Designing a minibinder against a DUF4279 domain-containing protein from Myxococcia

The binder covers a face of the target made of several strands and their neighbouring loops, where many arginines lie among aromatic and acidic side chains. The target is a DUF4279 domain-containing protein from Myxococcia, and the binder is an 80-residue minibinder. All structures here are computed, and every statement about binding comes from a prediction of the interface, with nothing measured.

Target sequence: MAAIARVRASLRVFGDSLEPEEVSALLGRDPTRCHRKGDPRRSDGSGKTRAVEPTGAWILDSWLPEKAEIEEHAEALLAAVSNDSDEWASLTARFSASILCSAFLDQYNEGFELSPRLAQSLADRGLVIAFDVYSGDPEA

Starting binder: GKEVYIRGAYPEARGLFIGTRVTVEEETPDTLYLRITDPQGNQKRVSAKIDEDLEDNVIDALAEALGSSPTPIEVIILEN

Predicted complex (target, then binder):
Amino acid sequence: MAAIARVRASLRVFGDSLEPEEVSALLGRDPTRCHRKGDPRRSDGSGKTRAVEPTGAWILDSWLPEKAEIEEHAEALLAAVSNDSDEWASLTARFSASILCSAFLDQYNEGFELSPRLAQSLADRGLVIAFDVYSGDPEA
Amino acid sequence: GKEVYIRGAYPEARGLFIGTRVTVEEETPDTLYLRITDPQGNQKRVSAKIDEDLEDNVIDALAEALGSSPTPIEVIILEN
Repeated sequence: MAAIARVRASLRVFGDSLEPEEVSALLGRDPTRCHRKGDPRRSDGSGKTRAVEPTGAWILDSWLPEKAEIEEHAEALLAAVSNDSDEWASLTARFSASILCSAFLDQYNEGFELSPRLAQSLADRGLVIAFDVYSGDPEA
Repeated sequence: GKEVYIRGAYPEARGLFIGTRVTVEEETPDTLYLRITDPQGNQKRVSAKIDEDLEDNVIDALAEALGSSPTPIEVIILEN
């Protein structure tokens, strides 16, 4: 089983009433990107459309190299934010929270492992881990 | 070169929008040229400026060529 060649991961929090500064205060970390429901898609207002964000978002993108494994990405994201159980319960009661892992495959067989430690950490926080997997279709 | 992927931006949108890889026809130092297929089956060549806002530039190019999308999308750019 070959390791997954390229991984992108992020901790994401979504909700119509989301205030990014509140989530940053609860988690003790600023996001890499965020917006409120109704914010213009381009922050400088330069786009040709009047498109606005349909819900609020707080997103912390992993800073690890793409070659780092899914578990390494997830552990780094969790270590960067609060581990306080009351804060996590408050957050997940109001907002949709998850770690999104995207895998970009370039071989027939690629795989990964999740340790019991990571599984427990996710469960303790009520966090979903979601996988978004793209084949390396040579017909691109 | 660059690889370009699009997907639904939110969990509910990902169930309604199948993530896909967009064909890159050409890359110059300042411009990315993409091939898309419109709803009529016609292929179109669109361009996006390569700068710190490349992902948004791609979204704008797609929206202009295809019209407004009812499903919010996000763009992933990978180097290869």

Each candidate makes two replacements in the parent, meaning the best design so far, and is compared with it. The starting binder is the first parent.

The first candidate combines N57D and E74Y, and predicted affinity falls sharply. In the parent, N57 in helix 2 hydrogen bonds to target R42, and E74 in strand 5 forms a salt bridge with target R12. Tyrosine trades that charge for a bulky ring, but the candidate has no reliable pose to show which replacement does the harm.

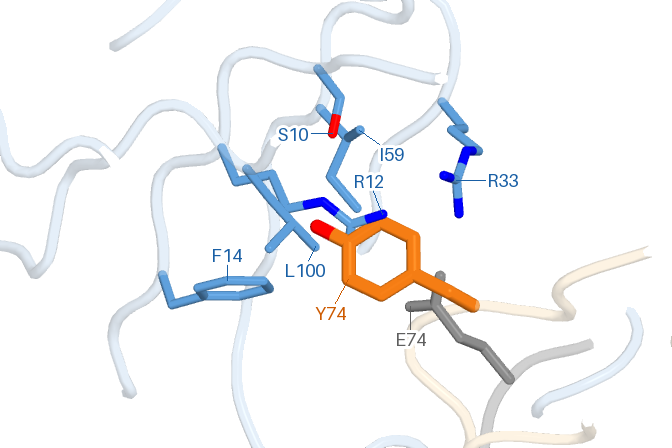
E74Y near target R12, F14 and R33, with the candidate laid onto the parent's pose; in the close-ups, old side chains are gray, new ones orange and target residues blue. In every panel, a dashed line is a polar contact in that particular model; some don't hold up in repeat predictions, and the text doesn't count them.

With E3R and E74N, predicted affinity holds about steady, and the parent stays. Binder E3 in strand 1 pairs with target R6; arginine puts a like charge there but finds a new salt bridge with target D106. N74 gives up the bridge to target R12 and makes no lasting contact. Neither original bridge seems indispensable, although the new one may offset some loss.

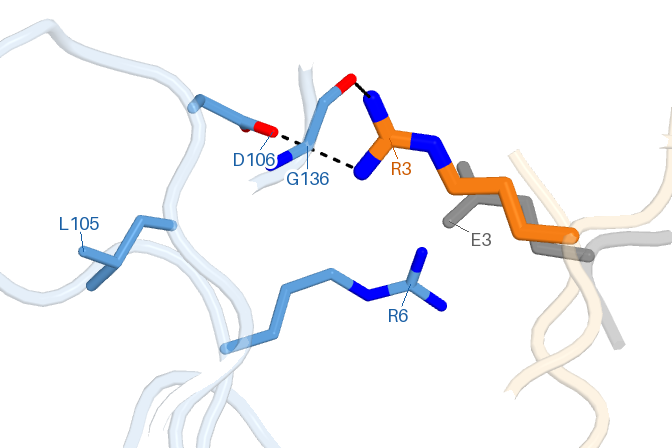
E3R with target R6 and D106.

The candidate carrying R7L and Y10W is predicted to bind more weakly. Binder R7 in strand 1 hydrogen bonds to target S102 and pairs with target D132, whereas leucine only grazes them. Binder Y10, in a loop, rests on target F14, P54 and T55 and hydrogen bonds to target H35 and E53; tryptophan keeps only the F14 contact. Both positions lose polar bonds, so either could be responsible.

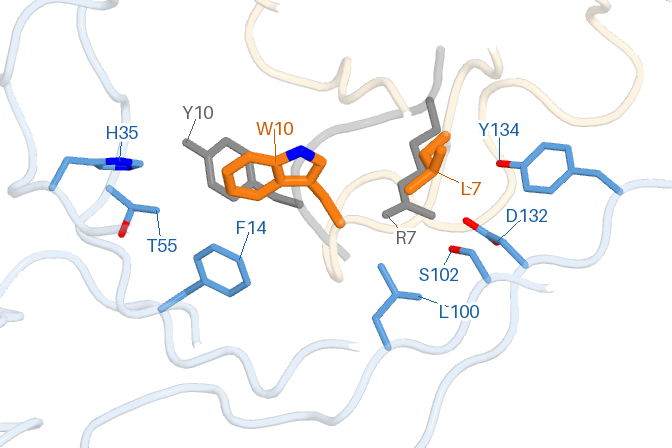
R7L and Y10W among target F14, H35, S102 and D132.

G19L and L78E together make predicted affinity fall steeply. Binder G19 is a loop residue at the fringe of target Y134, while L78 in strand 5 lies against target R6, R8 and F104. Glutamate would put a charge on that nonpolar contact, and leucine may strain a glycine loop. With no dependable pose, both explanations remain guesses.

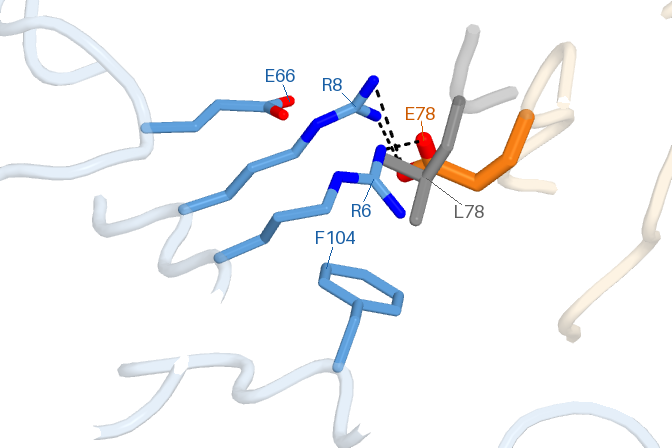
L78E with target R6, R8, E66 and F104.

Pairing R21L with D60W gives a design predicted to bind far more weakly, again without a trustworthy pose. Binder R21 in strand 2 has no stable target contact, but D60 in helix 2 bridges target R41 and R42. Losing the acid beside two arginines is a plausible cause, though an effect of R21L on the fold cannot be excluded.

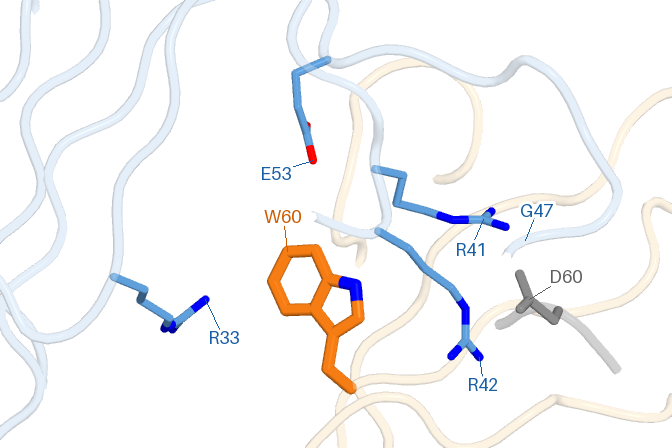
D60W near target R41 and R42, with the candidate laid onto the parent's pose.

With G1S and R7Q, predicted affinity rises, and this candidate becomes the parent. Binder position 1 stays clear of the target. Q7 hydrogen bonds to target S102 and D132, keeping both of arginine's partners while removing a positive charge near target R12. That relief may be what helps, but the pose also shifts, adding hydrogen bonds from binder I6, R21 and P70 to target Y134, S135 and R41, respectively. Neither replacement can be credited alone.

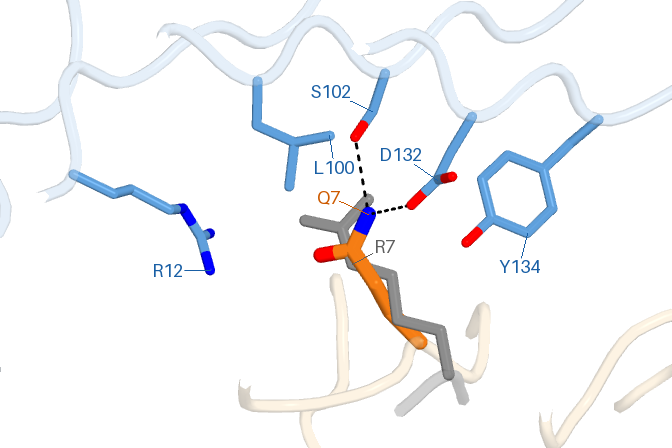
R7Q with target R12, S102 and D132.

When E3R and L78E go into this parent, the result is predicted to bind more weakly. Binder R3 again faces the like charge of target R6. E78 gains salt bridges to target R6 and R8, but leaves target F104 and sits near the acidic target E66. Since E3R was tolerated in an earlier pairing, the lost leucine is the likelier cause: new salt bridges need not repay lost hydrophobic packing.

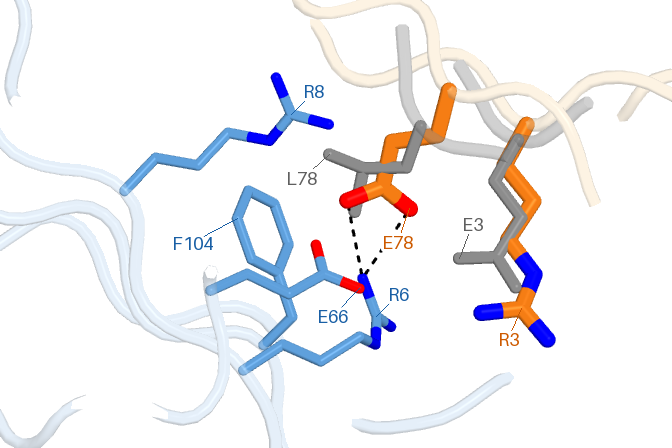
L78E and E3R with target R6, R8, E66 and F104.

R14H and L78M leave predicted affinity essentially unchanged, so neither is kept. Binder R14 in helix 1 pairs with target D132 and hydrogen bonds to the backbone of target F131; histidine retains a hydrogen bond to D132. M78 preserves leucine's packing on target R6, R8 and F104 and also reaches target E66, suggesting that another flexible nonpolar side chain can serve here.

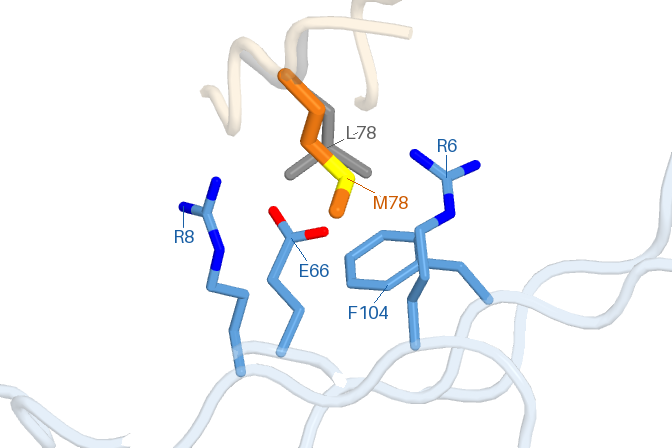
L78M with target R6, R8, E66 and F104.

For I77E with E79Q, both in strand 5, predicted affinity falls a long way. Binder I77 only brushes target R8, while glutamate bridges target R6 and R8 and approaches the like charge of target E66. Q79 loses the backbone hydrogen bond to target R6, and the links from binder E3 to target R6 and binder Q7 to target D132 vanish too. The added bridges may come at the price of a disturbed strand.

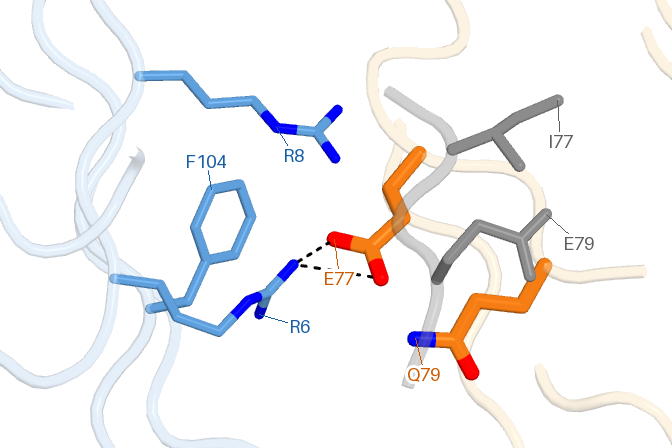
I77E and E79Q with target R6, R8 and F104.

The candidate with Q7W and D60E is predicted to bind much more weakly. Binder W7 packs against target L100, S102 and D132 but gives up glutamine's hydrogen bonds. In this parent, D60 lies near the like charge of target D44, and E60 makes no persistent contact. Together with the earlier leucine, this hints that packing is a poor substitute for hydrogen bonding at position 7.

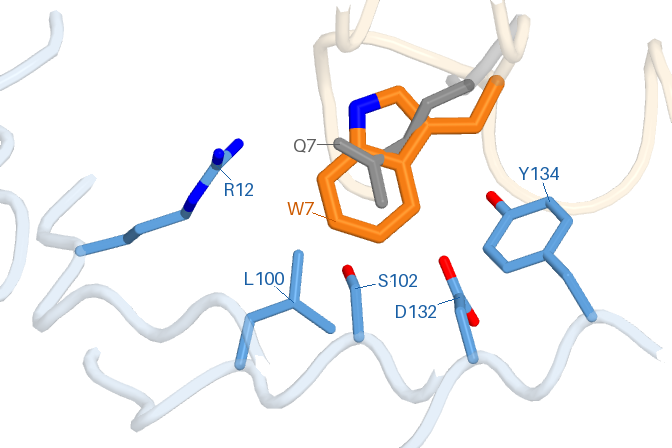
Q7W with target L100, S102 and D132.

Combining I6S with E74Y makes predicted affinity fall heavily, and no credible pose emerges. Binder I6 in strand 1 bonds to target Y134 through its backbone, which serine could also do, so its side chain may matter for supporting the fold. Binder E74 bridges target R12 and R33 in this parent. Tyrosine has now twice accompanied a lost pose where asparagine did not, pointing to bulk more than missing charge.

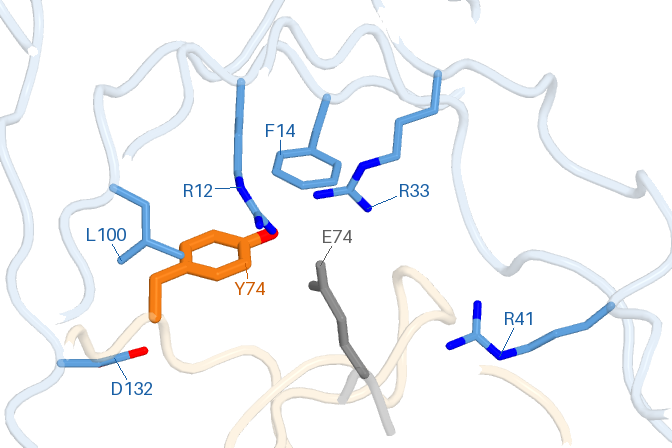
E74Y near target R12, F14 and R33, with the candidate laid onto the parent's pose.

I6K and I76A yield a candidate predicted to bind far more weakly, with its placement on the target uncertain. Lysine puts a charge on the strand that bonds to target Y134, and alanine removes most of the strand 5 side chain that rests on target F104. Either could loosen the binder's sheet or its fit.

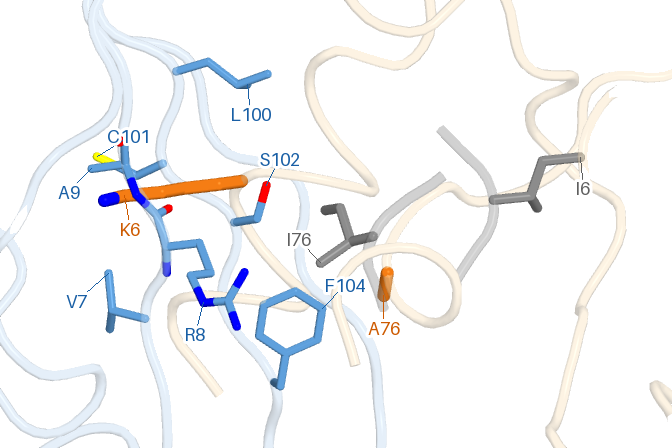
I6K and I76A near target R8, S102 and F104, with the candidate laid onto the parent's pose.

With L62F and P72A, the design is predicted to bind more tightly and becomes the parent. Neither binder position 62 in helix 2 nor position 72 in a loop has a steady target contact before or after. Elsewhere, binder D56 and D60 gain salt bridges to target R41, and binder P70 packs against it, while two backbone bonds to that arginine disappear. The effect is presumably indirect, perhaps a resettling of helix and loop, and the contacts do not reveal which replacement matters.

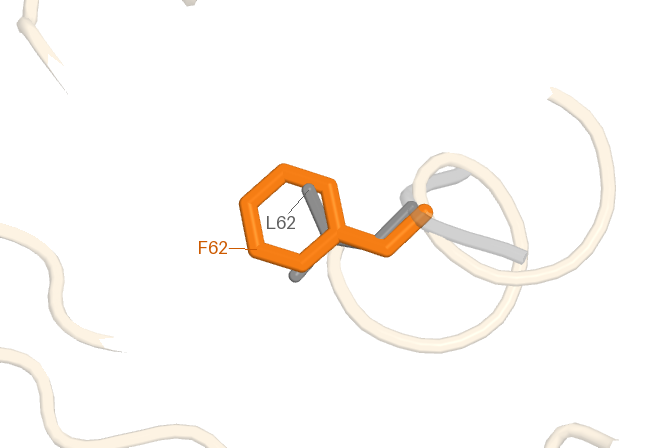
L62F, with no target residue close enough to be drawn.

Q7D and E74R send predicted affinity sharply down. Binder D7 sets a negative charge beside target D132, where glutamine made a hydrogen bond. Binder R74 abandons target R12 and R33, pairing with target E53 but crowding the positive target R41. Both replacements introduce likely repulsion, and the salt bridge from binder R14 to target D132 is also lost.

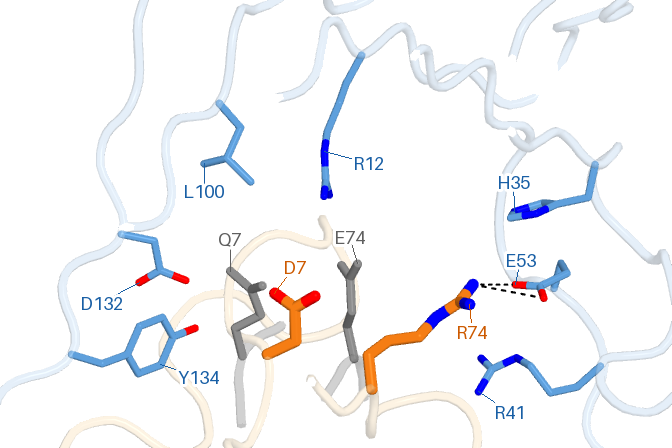
E74R and Q7D with target R12, R41, E53 and D132.

A candidate bearing T71M and L78Q is predicted to bind much more weakly. Binder T71, in a loop, packs against target R41, A51, E53 and P54; methionine keeps these and adds target V52, yet binder D56 and D60 lose their bridges to R41. Q78 still touches target R8 and F104 but swaps packing on target R6 for a hydrogen bond. A disturbed loop or the polarity at position 78 could explain the drop.

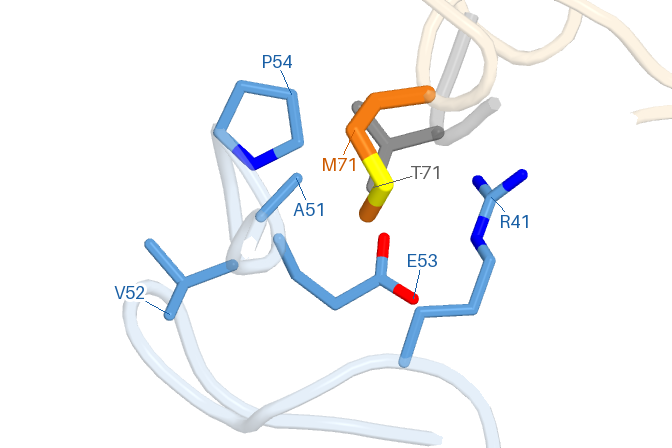
T71M with target R41, A51, V52, E53 and P54.

With A9W and P70L, both in loops, predicted affinity falls steeply. Binder A9 lightly touches target R12 and F14, whereas tryptophan presses on target F14 and S96. L70 trades proline's packing on target R41 and A51 for a backbone bond to R41. The pose shifts and binder Y10 leaves target F14, suggesting that the added bulk displaces existing contacts.

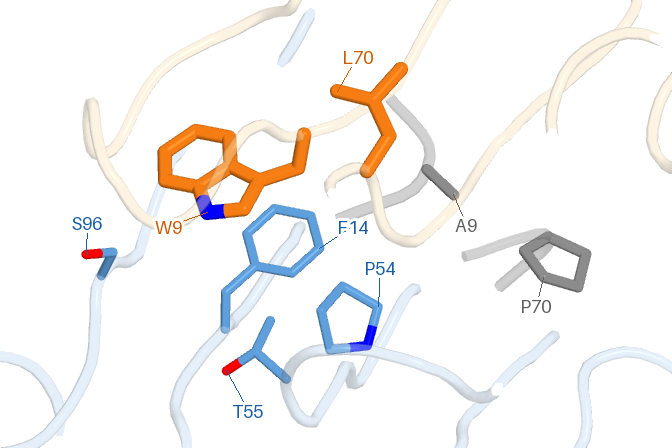
A9W and P70L near target F14, P54, T55 and S96, with the parent laid onto the new pose.

The best design overall carries G1S, R7Q, L62F and P72A. It has a confidently modelled interface and is predicted to bind far more tightly than the starting binder.

Final binder: SKEVYIQGAYPEARGLFIGTRVTVEEETPDTLYLRITDPQGNQKRVSAKIDEDLEDNVIDAFAEALGSSPTAIEVIILEN

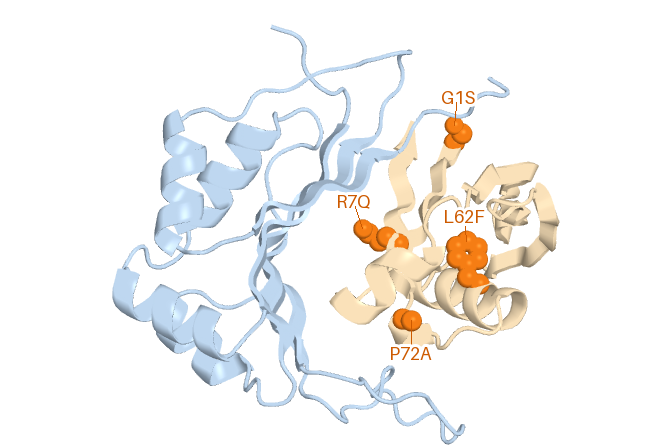
The final complex, with the target pale blue, the binder pale orange and the side chains that differ from the start as orange spheres.

The predictions favor a binder that covers the target's aromatic patches and meets its arginines with well-placed acids. Binder Y5, I76 and L78 cover target F104, with leucine or methionine suiting position 78. Binder Y10 and P11 cover target F14, and the tyrosine also hydrogen bonds to target H35 and E53. Near target D132, the preference is for a neutral hydrogen-bonding glutamine at binder position 7, with arginine or histidine at 14. Binder D56 and D60 meet target R41 and R42, supported by P70 and T71 on R41. Binder E3 and E74 pair with other target arginines, although those bridges appear more negotiable.

Because the replacements come in pairs, the warnings are inferences. The predictions disfavor polar residues at binder positions 6, 77 and 78, a leucine, tryptophan or aspartate at 7, and large side chains at 9, 60 and 74. They also discourage adding a salt bridge at the expense of existing packing.